Researcher: The target is a YokE-like PH domain-containing protein from Macrococcus.

Target sequence: MSELFNENELSPSEKRGPGVVGTIEFQMGDQTEFTGEYMPTNKRFFMIVDMNGQPYQRVMSYDEIKGVEVEDDAVIVEFSIGKIKMRDIGNGTAQVFADFVNEHIK

Starting minibinder: PSPREVKEVRRRIAIAILKAFLPGSPKFDAMIDRLMELHRRLEERPTQADVDEATRIIDDFEAQ

Predicted starting complex, target first:
């Protein structure tokens, strides 16, 4: 599964970490599905969502992430707008991603 | 409002919140907060006034 993340977004001293690519589900009860990527780095967290062919990207500090849970082979990331689940991960490993992010949100 | 209309507006709210959240600009914070509240209200006790307000907010956002 191809990545959405662009390496040009990294600053010169920034190193990418273990990202995940999969299907994004917003947990508000009447859900929609989009292809997305979470790319954590040694400094920041990138969230990229392809919404019907239009890419959207948010760059966050780890302070903005409330936590990451692993459910089977999916991840659940909690942001200020609520929990967003990524399922059907086709690039990356849920547990490796979750461990990396949770280590950085301390 | 009909169950179908409520379901569709709740779906549109979720999409708009995500679209407004992703750019990371604080200018959408008030809109996001209001849409989250309207989503909660429409889940608990749907009213036509709330459907109309959510629709207006979303239409204005998408017209930008």
């Amino acid at each position: 599964m191809s990545e959405l993340f662009n390496e040009n977004e990294l600053s010169p001293s920034e190193k990418r970490g273990p990202g995940v690519v999969g299907t994004i589900e917003f947990q508000m009860g009447d859900q929609t599905e989009f292809t997305g990527e979470y790319m954590p780095t040694n400094k920041r967290f990138f969230m990229i969502v392809d919404m019907n062919g239009q890419p959207y990207q948010r760059v966050m500090s780890y302070d903005e992430i409330k936590g990451v849970e692993v459910e089977d082979d999916a991840v659940i990331v909690e942001f200020s707008i609520g929990k967003i689940k990524m399922r059907d991960i086709g690039n990356g490993t849920a547990q490796v991603f979750a461990d990396f992010v949770n280590e950085h949100i301390k | 409002p009909s169950p179908r209309e409520v379901k569709e507006v709740r779906r549109r709210i979720a999409i708009a919140i995500l679209k407004a959240f992703l750019p990371g600009s604080p200018k959408f914070d008030a809109m996001i907060d209001r849409l989250m509240e309207l989503h909660r209200r429409l889940e608990e006790r749907p009213t036509q006034a709330d459907v109309d307000e959510a629709t207006r907010i979303i239409d204005d956002f998408e017209a930008q």

Modeller: All structures and binding effects here are computational predictions, with no experimental measurement behind them.

Researcher: The first step pairs I15M with L22F in the binder's first helix. What happens?

Modeller: Predicted affinity decreases sharply. Originally, binder Ile15 rests on target Thr32, while binder Leu22 lies against the target's Met47, Val49 and Tyr56 and shares a backbone hydrogen bond with Arg58. The variant has no reliable placement. A rigid ring may fit those strands poorly, but either swap could be responsible. The starting design remains the incumbent.

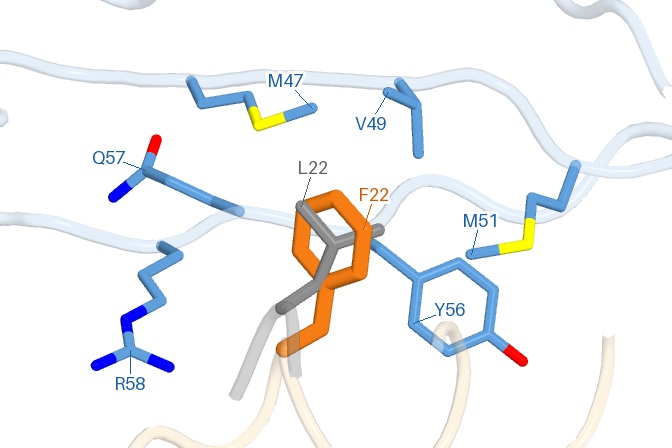
L22F near target Met47, Val49 and Tyr56, with the old side chain gray, the new one orange and target residues blue. These views use one predicted model apiece and draw its polar contacts as dashes; the text goes by what most predictions agree on, which may be fewer bonds.

Researcher: What about K19F in helix 1 with H39F in helix 2?

Modeller: Predicted affinity is about the same, so neither is kept. Binder Lys19 touches target Met51, whereas Phe19, in a shifted pose, reaches the target's Met47, Val49 and Tyr56 through Arg58. Binder Phe39 loses histidine's hydrogen bond to the target Met28 backbone but contacts Met28 and Gln31. Binder Ile15 and Ile17 lose contacts, so gains and losses may cancel.

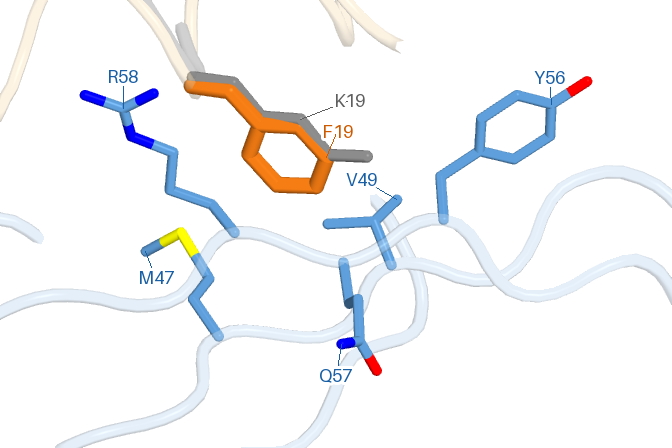
K19F beside target Met47, Val49 and Tyr56, with the old binder laid onto the new pose.

Researcher: And F21E in helix 1?

Modeller: It is predicted to bind far worse. Binder Phe21 nestles against the target's Arg58, Phe79 and Ile81, its backbone hydrogen-bonding to Arg58. With glutamate, no convincing pose emerges. Although it could in principle pair with arginine, a charge is probably a poor substitute for a ring among these largely nonpolar neighbours.

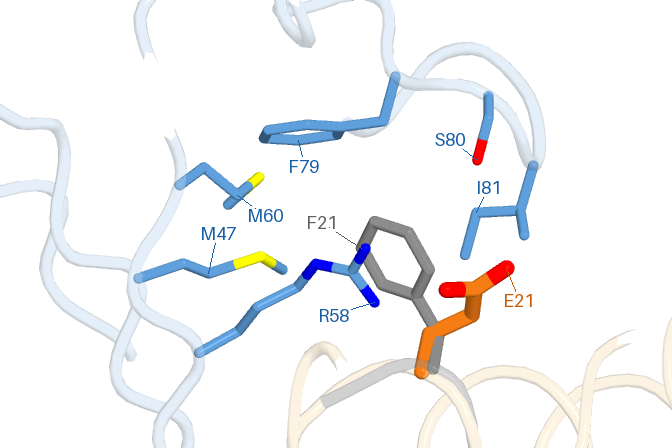
F21E laid onto the earlier pose, near target Arg58, Phe79 and Ile81.

Researcher: What does I32P do in helix 2?

Modeller: The modelled interface deteriorates. Both residues only graze target Ile81, but the binder's Ile17 and His39 lose hold of target Met28, despite gains at binder Ile15 and Phe21. Proline lacks the backbone hydrogen that helices rely on, so it may disturb the helix carrying His39.

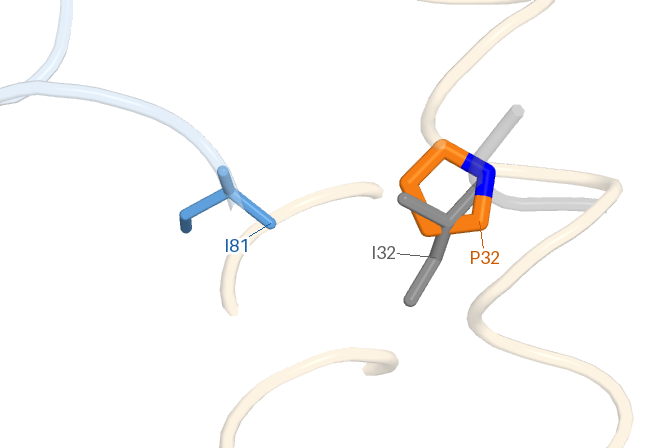
I32P beside target Ile81.

Researcher: Suppose helix 1 takes L18Y and P23Q.

Modeller: That pair is predicted to weaken binding greatly. Binder Leu18 contacts target Phe34 and Met51, while Tyr18 meets Phe26 and Ile81 instead. Binder Pro23 brushes target Gln57, and Gln23 finds no lasting partner. The binder's Ile15 and Ile17 also lose contacts. The larger, more polar tyrosine may displace its neighbours, though its effect is not isolated.

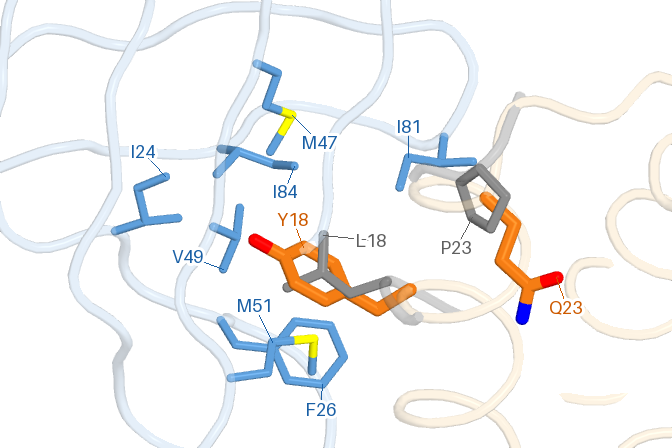
L18Y and P23Q, with target Phe26, Met51 and Ile81.

Researcher: How does L22D fare?

Modeller: Predicted affinity is much lower. Where binder Leu22 covers the target's Met47, Val49 and Tyr56, aspartate leaves the binder without a dependable pose. Burying a short, charged side chain on that hydrophobic patch is probably too costly.

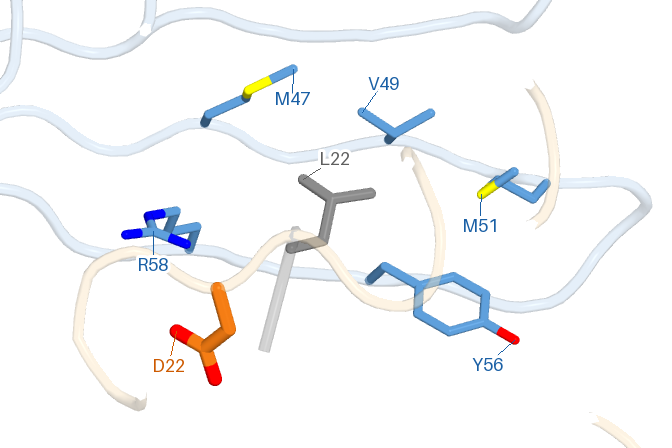
L22D laid onto the earlier pose, near target Met47, Val49 and Tyr56.

Researcher: And L22K together with H39Y?

Modeller: This variant is predicted to bind much worse. Its placement is uncertain, so nothing identifiable replaces binder Leu22's strand contacts or binder His39's hydrogen bond to target Met28. The swap at 39 may contribute, but the results with phenylalanine, aspartate and lysine are all consistent with position 22 needing a nonpolar residue of leucine's size and shape.

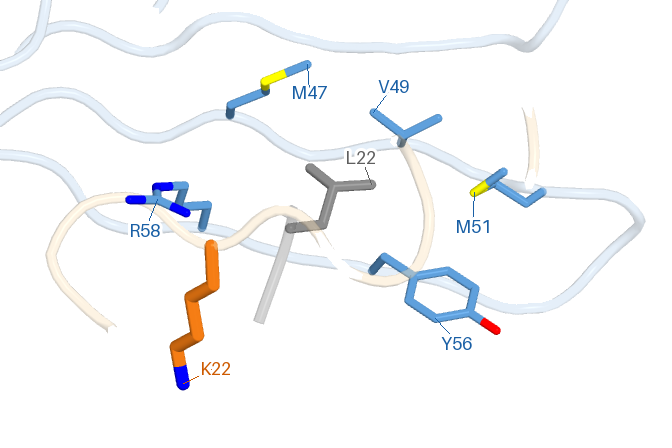
L22K laid onto the earlier pose, beside target Met47, Val49 and Arg58.

Researcher: What comes of K7Y and I17Y, both in helix 1?

Modeller: The modelled interface deteriorates severely, leaving the starting design as the incumbent. There, binder Lys7 hardly reaches target Asp30, while binder Ile17 sits among the target's Phe26, Met28 and Ile81. The variant cannot be placed with confidence. Crowding at 17 is a plausible cause, although the swaps are not separated.

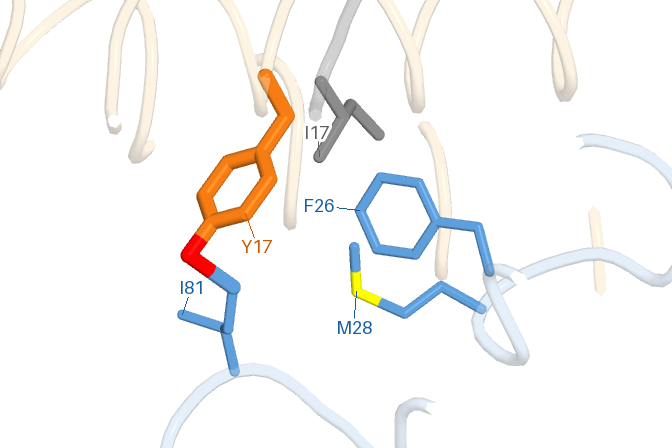
I17Y among target Phe26, Met28 and Ile81.

Researcher: The next step combines G24S, in the loop after helix 1, with M36L in helix 2.

Modeller: Together they are predicted to strengthen binding, and this becomes the incumbent. Binder Ser24 rests against target Arg58, which glycine only skims, and binder Leu36 keeps methionine's contact with target Ile81. The binder's Lys7 and Ile15 gain target Gln31 and Phe34, respectively. Serine may steady the loop, and leucine may offer a less flexible hydrophobic surface, but neither can be credited alone.

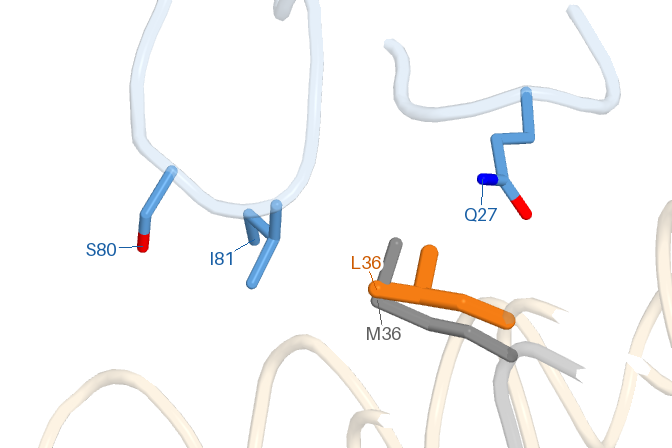
M36L near target Gln27, Ser80 and Ile81.

Researcher: What if that loop position changes again, with S24E?

Modeller: Predicted affinity decreases, so Ser24 stays. Binder Glu24 keeps the contact with target Arg58, adds Val59 and hydrogen-bonds to that valine's backbone. Binder Leu22 also gains target Gln57. These added contacts do not explain the decline.

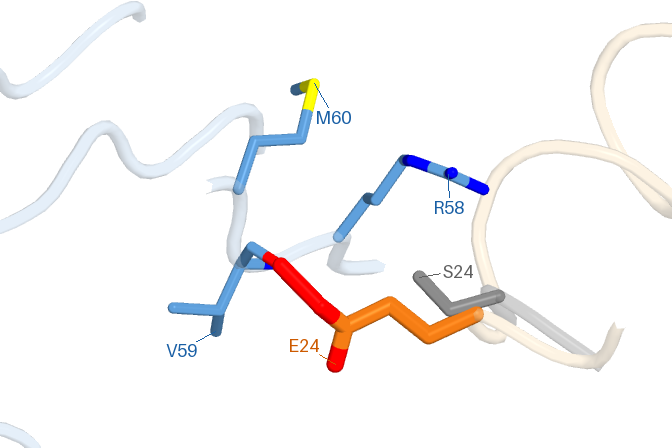
S24E beside target Arg58, Val59 and Met60.

Researcher: And P23M, at the end of helix 1?

Modeller: Predicted affinity increases, and the swap joins the incumbent. Proline's faint touch on target Gln57 gives way to methionine lying against Tyr56. Binder Lys19 also reaches Tyr56, and binder Phe21 adds target Met60, although the binder's Lys7 and Arg11 leave target Gln31 and its Ser24 leaves target Arg58. Methionine's flexible, nonpolar chain probably suits the aromatic ring, and removing proline may relax the helix end.

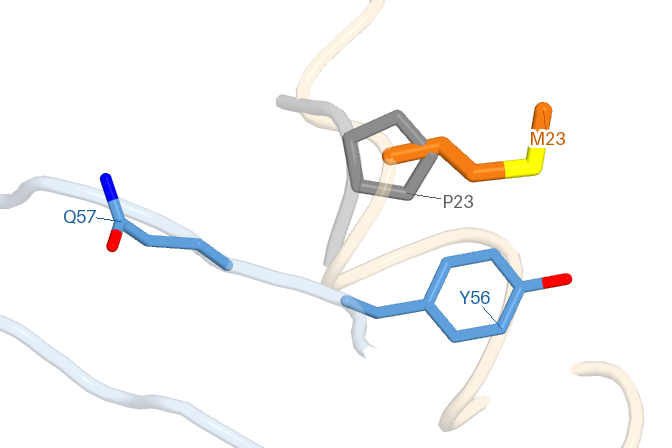
P23M beside target Tyr56 and Gln57.

Researcher: How about K19I with F21Q?

Modeller: They are predicted to weaken binding substantially. The pose changes, with binder position 19 keeping target Met51 but trading Tyr56 for Phe26. Binder Gln21 touches and hydrogen-bonds to target Arg58, yet lacks phenylalanine's contacts with Met60, Phe79 and Ile81. As with F21E, a polar residue seems unable to stand in for the ring, though K19I may share the blame.

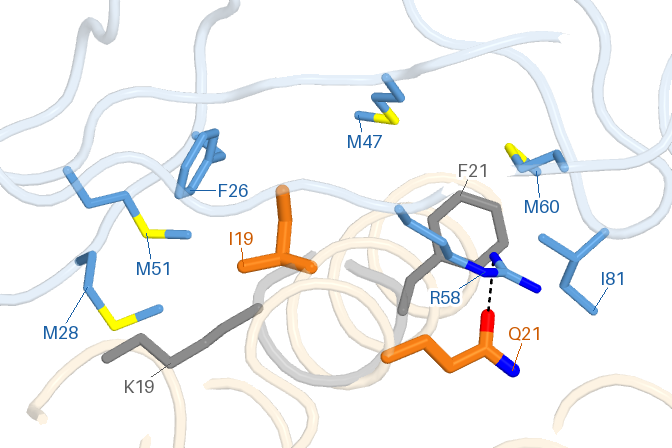
F21Q and K19I, with target Phe26, Met51, Arg58 and Ile81.

Researcher: What happens with F21I and L36V?

Modeller: Predicted affinity is far lower, with no trustworthy pose. In the incumbent, binder Phe21 spans the target's Arg58, Met60, Phe79 and Ile81, and binder Leu36 now touches target Met28. Both replacements are nonpolar but smaller, and branch close to the backbone. Hydrophobicity alone may therefore be insufficient at 21, with the caveat that 36 changes too.

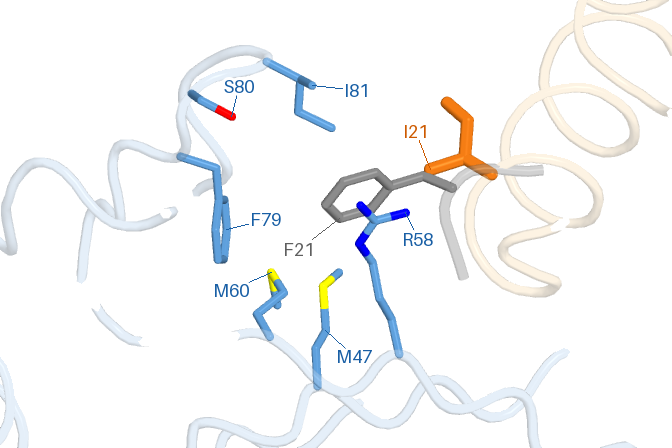
F21I laid onto the earlier pose, near target Arg58, Met60, Phe79 and Ile81.

Researcher: And R10K in helix 1?

Modeller: Predicted affinity is essentially unchanged, and the incumbent keeps arginine. Binder Arg10 only skims target Met28, and Lys10 is similarly marginal at target Asp30. Exchanging long, positive side chains at the rim probably alters little.

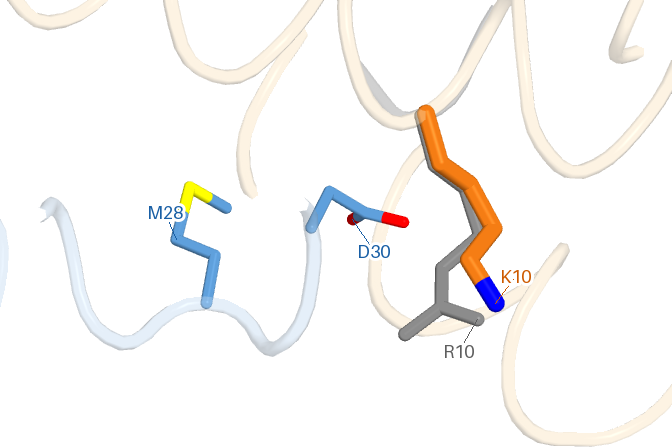
R10K near target Met28 and Asp30.

Researcher: What about H39F again, now with V51Y in helix 3?

Modeller: The modelled interface improves, and both swaps enter the incumbent. Binder Phe39 gives up histidine's hydrogen bond to the target Met28 backbone but lies against both Gln27 and Met28. The binder's Arg10 and Arg11 pick up target Met28 and Gln31, respectively, while its Ala14, Ile15 and Ile17 shed contacts. A nonpolar ring may suit that methionine. Binder position 51 has no persistent target contact before or after, but an indirect contribution is possible, especially as H39F brings no net gain when paired with K19F.

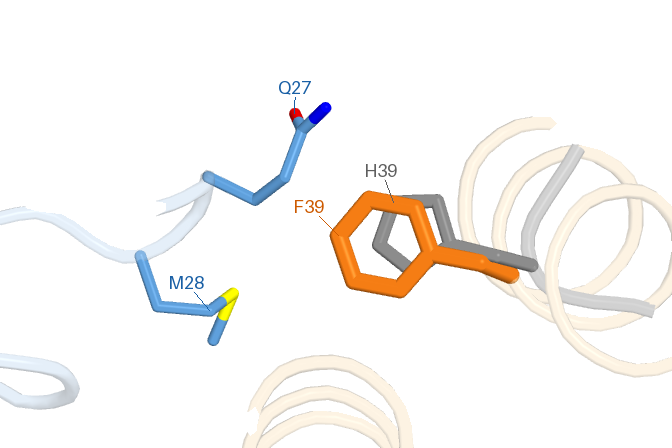
H39F beside target Gln27 and Met28.

Researcher: How do A14R in helix 1 and I32M in helix 2 fare?

Modeller: That variant is predicted to bind worse and is set aside. Binder Arg14 keeps alanine's contact with target Phe26 and adds Gln27, while binder position 32 still only grazes target Ile81. Despite gains at Ile15 and Phe21, the binder's Arg10 and Phe39 lose target Met28, and its Leu18 loses target Phe26. The long arginine may push that target loop aside, though I32M could also matter.

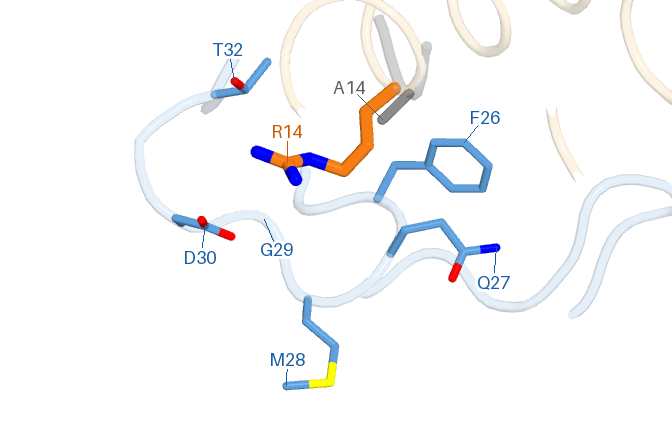
A14R near target Phe26, Gln27 and Met28.

Researcher: Which design is best overall?

Modeller: The one carrying P23M, G24S, M36L, H39F and V51Y. It is predicted to bind far better than the start, and its interface is modelled with confidence.

Final sequence: PSPREVKEVRRRIAIAILKAFLMSSPKFDAMIDRLLELFRRLEERPTQADYDEATRIIDDFEAQ

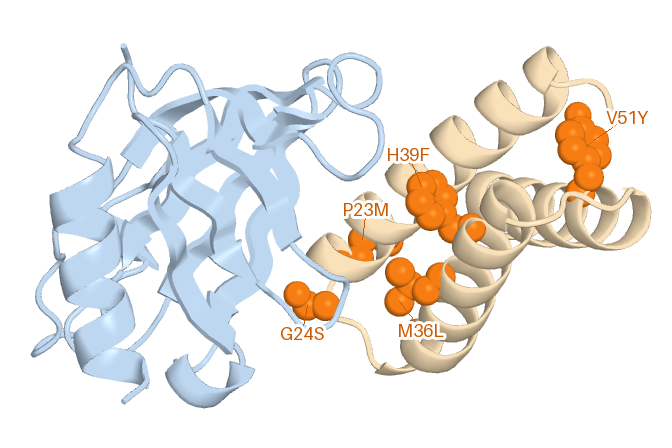
The whole final complex, with the target pale blue, the binder pale orange and side chains that differ from the start as orange spheres.

Researcher: What does this target want from a binder?

Modeller: The predictions favor a largely hydrophobic face on helix 1. Binder position 21 prefers phenylalanine against the target's Arg58, Met60, Phe79 and Ile81, and position 22 prefers leucine on Met47, Val49 and Tyr56. Methionine at binder position 23 extends the coverage of target Tyr56, alongside the long chain of binder Lys19. Aliphatic residues at binder positions 15, 17 and 18 together cover the target's Phe26, Phe34, Met51 and Ile81, with a small alanine at 14 beside Phe26. From helix 2, binder Phe39 meets target Gln27 and Met28, though it is favored only as part of a pair of swaps, as are Ser24, Leu36 and Tyr51.

The predictions argue most directly against acidic residues at binder positions 21, 22 and 24, and proline at 32. Paired swaps also suggest avoiding bulky replacements at 14, 17 and 18, glutamine or isoleucine at 21, and lysine or phenylalanine at 22. Overall, they favor preserving the close nonpolar fit over adding polar contacts.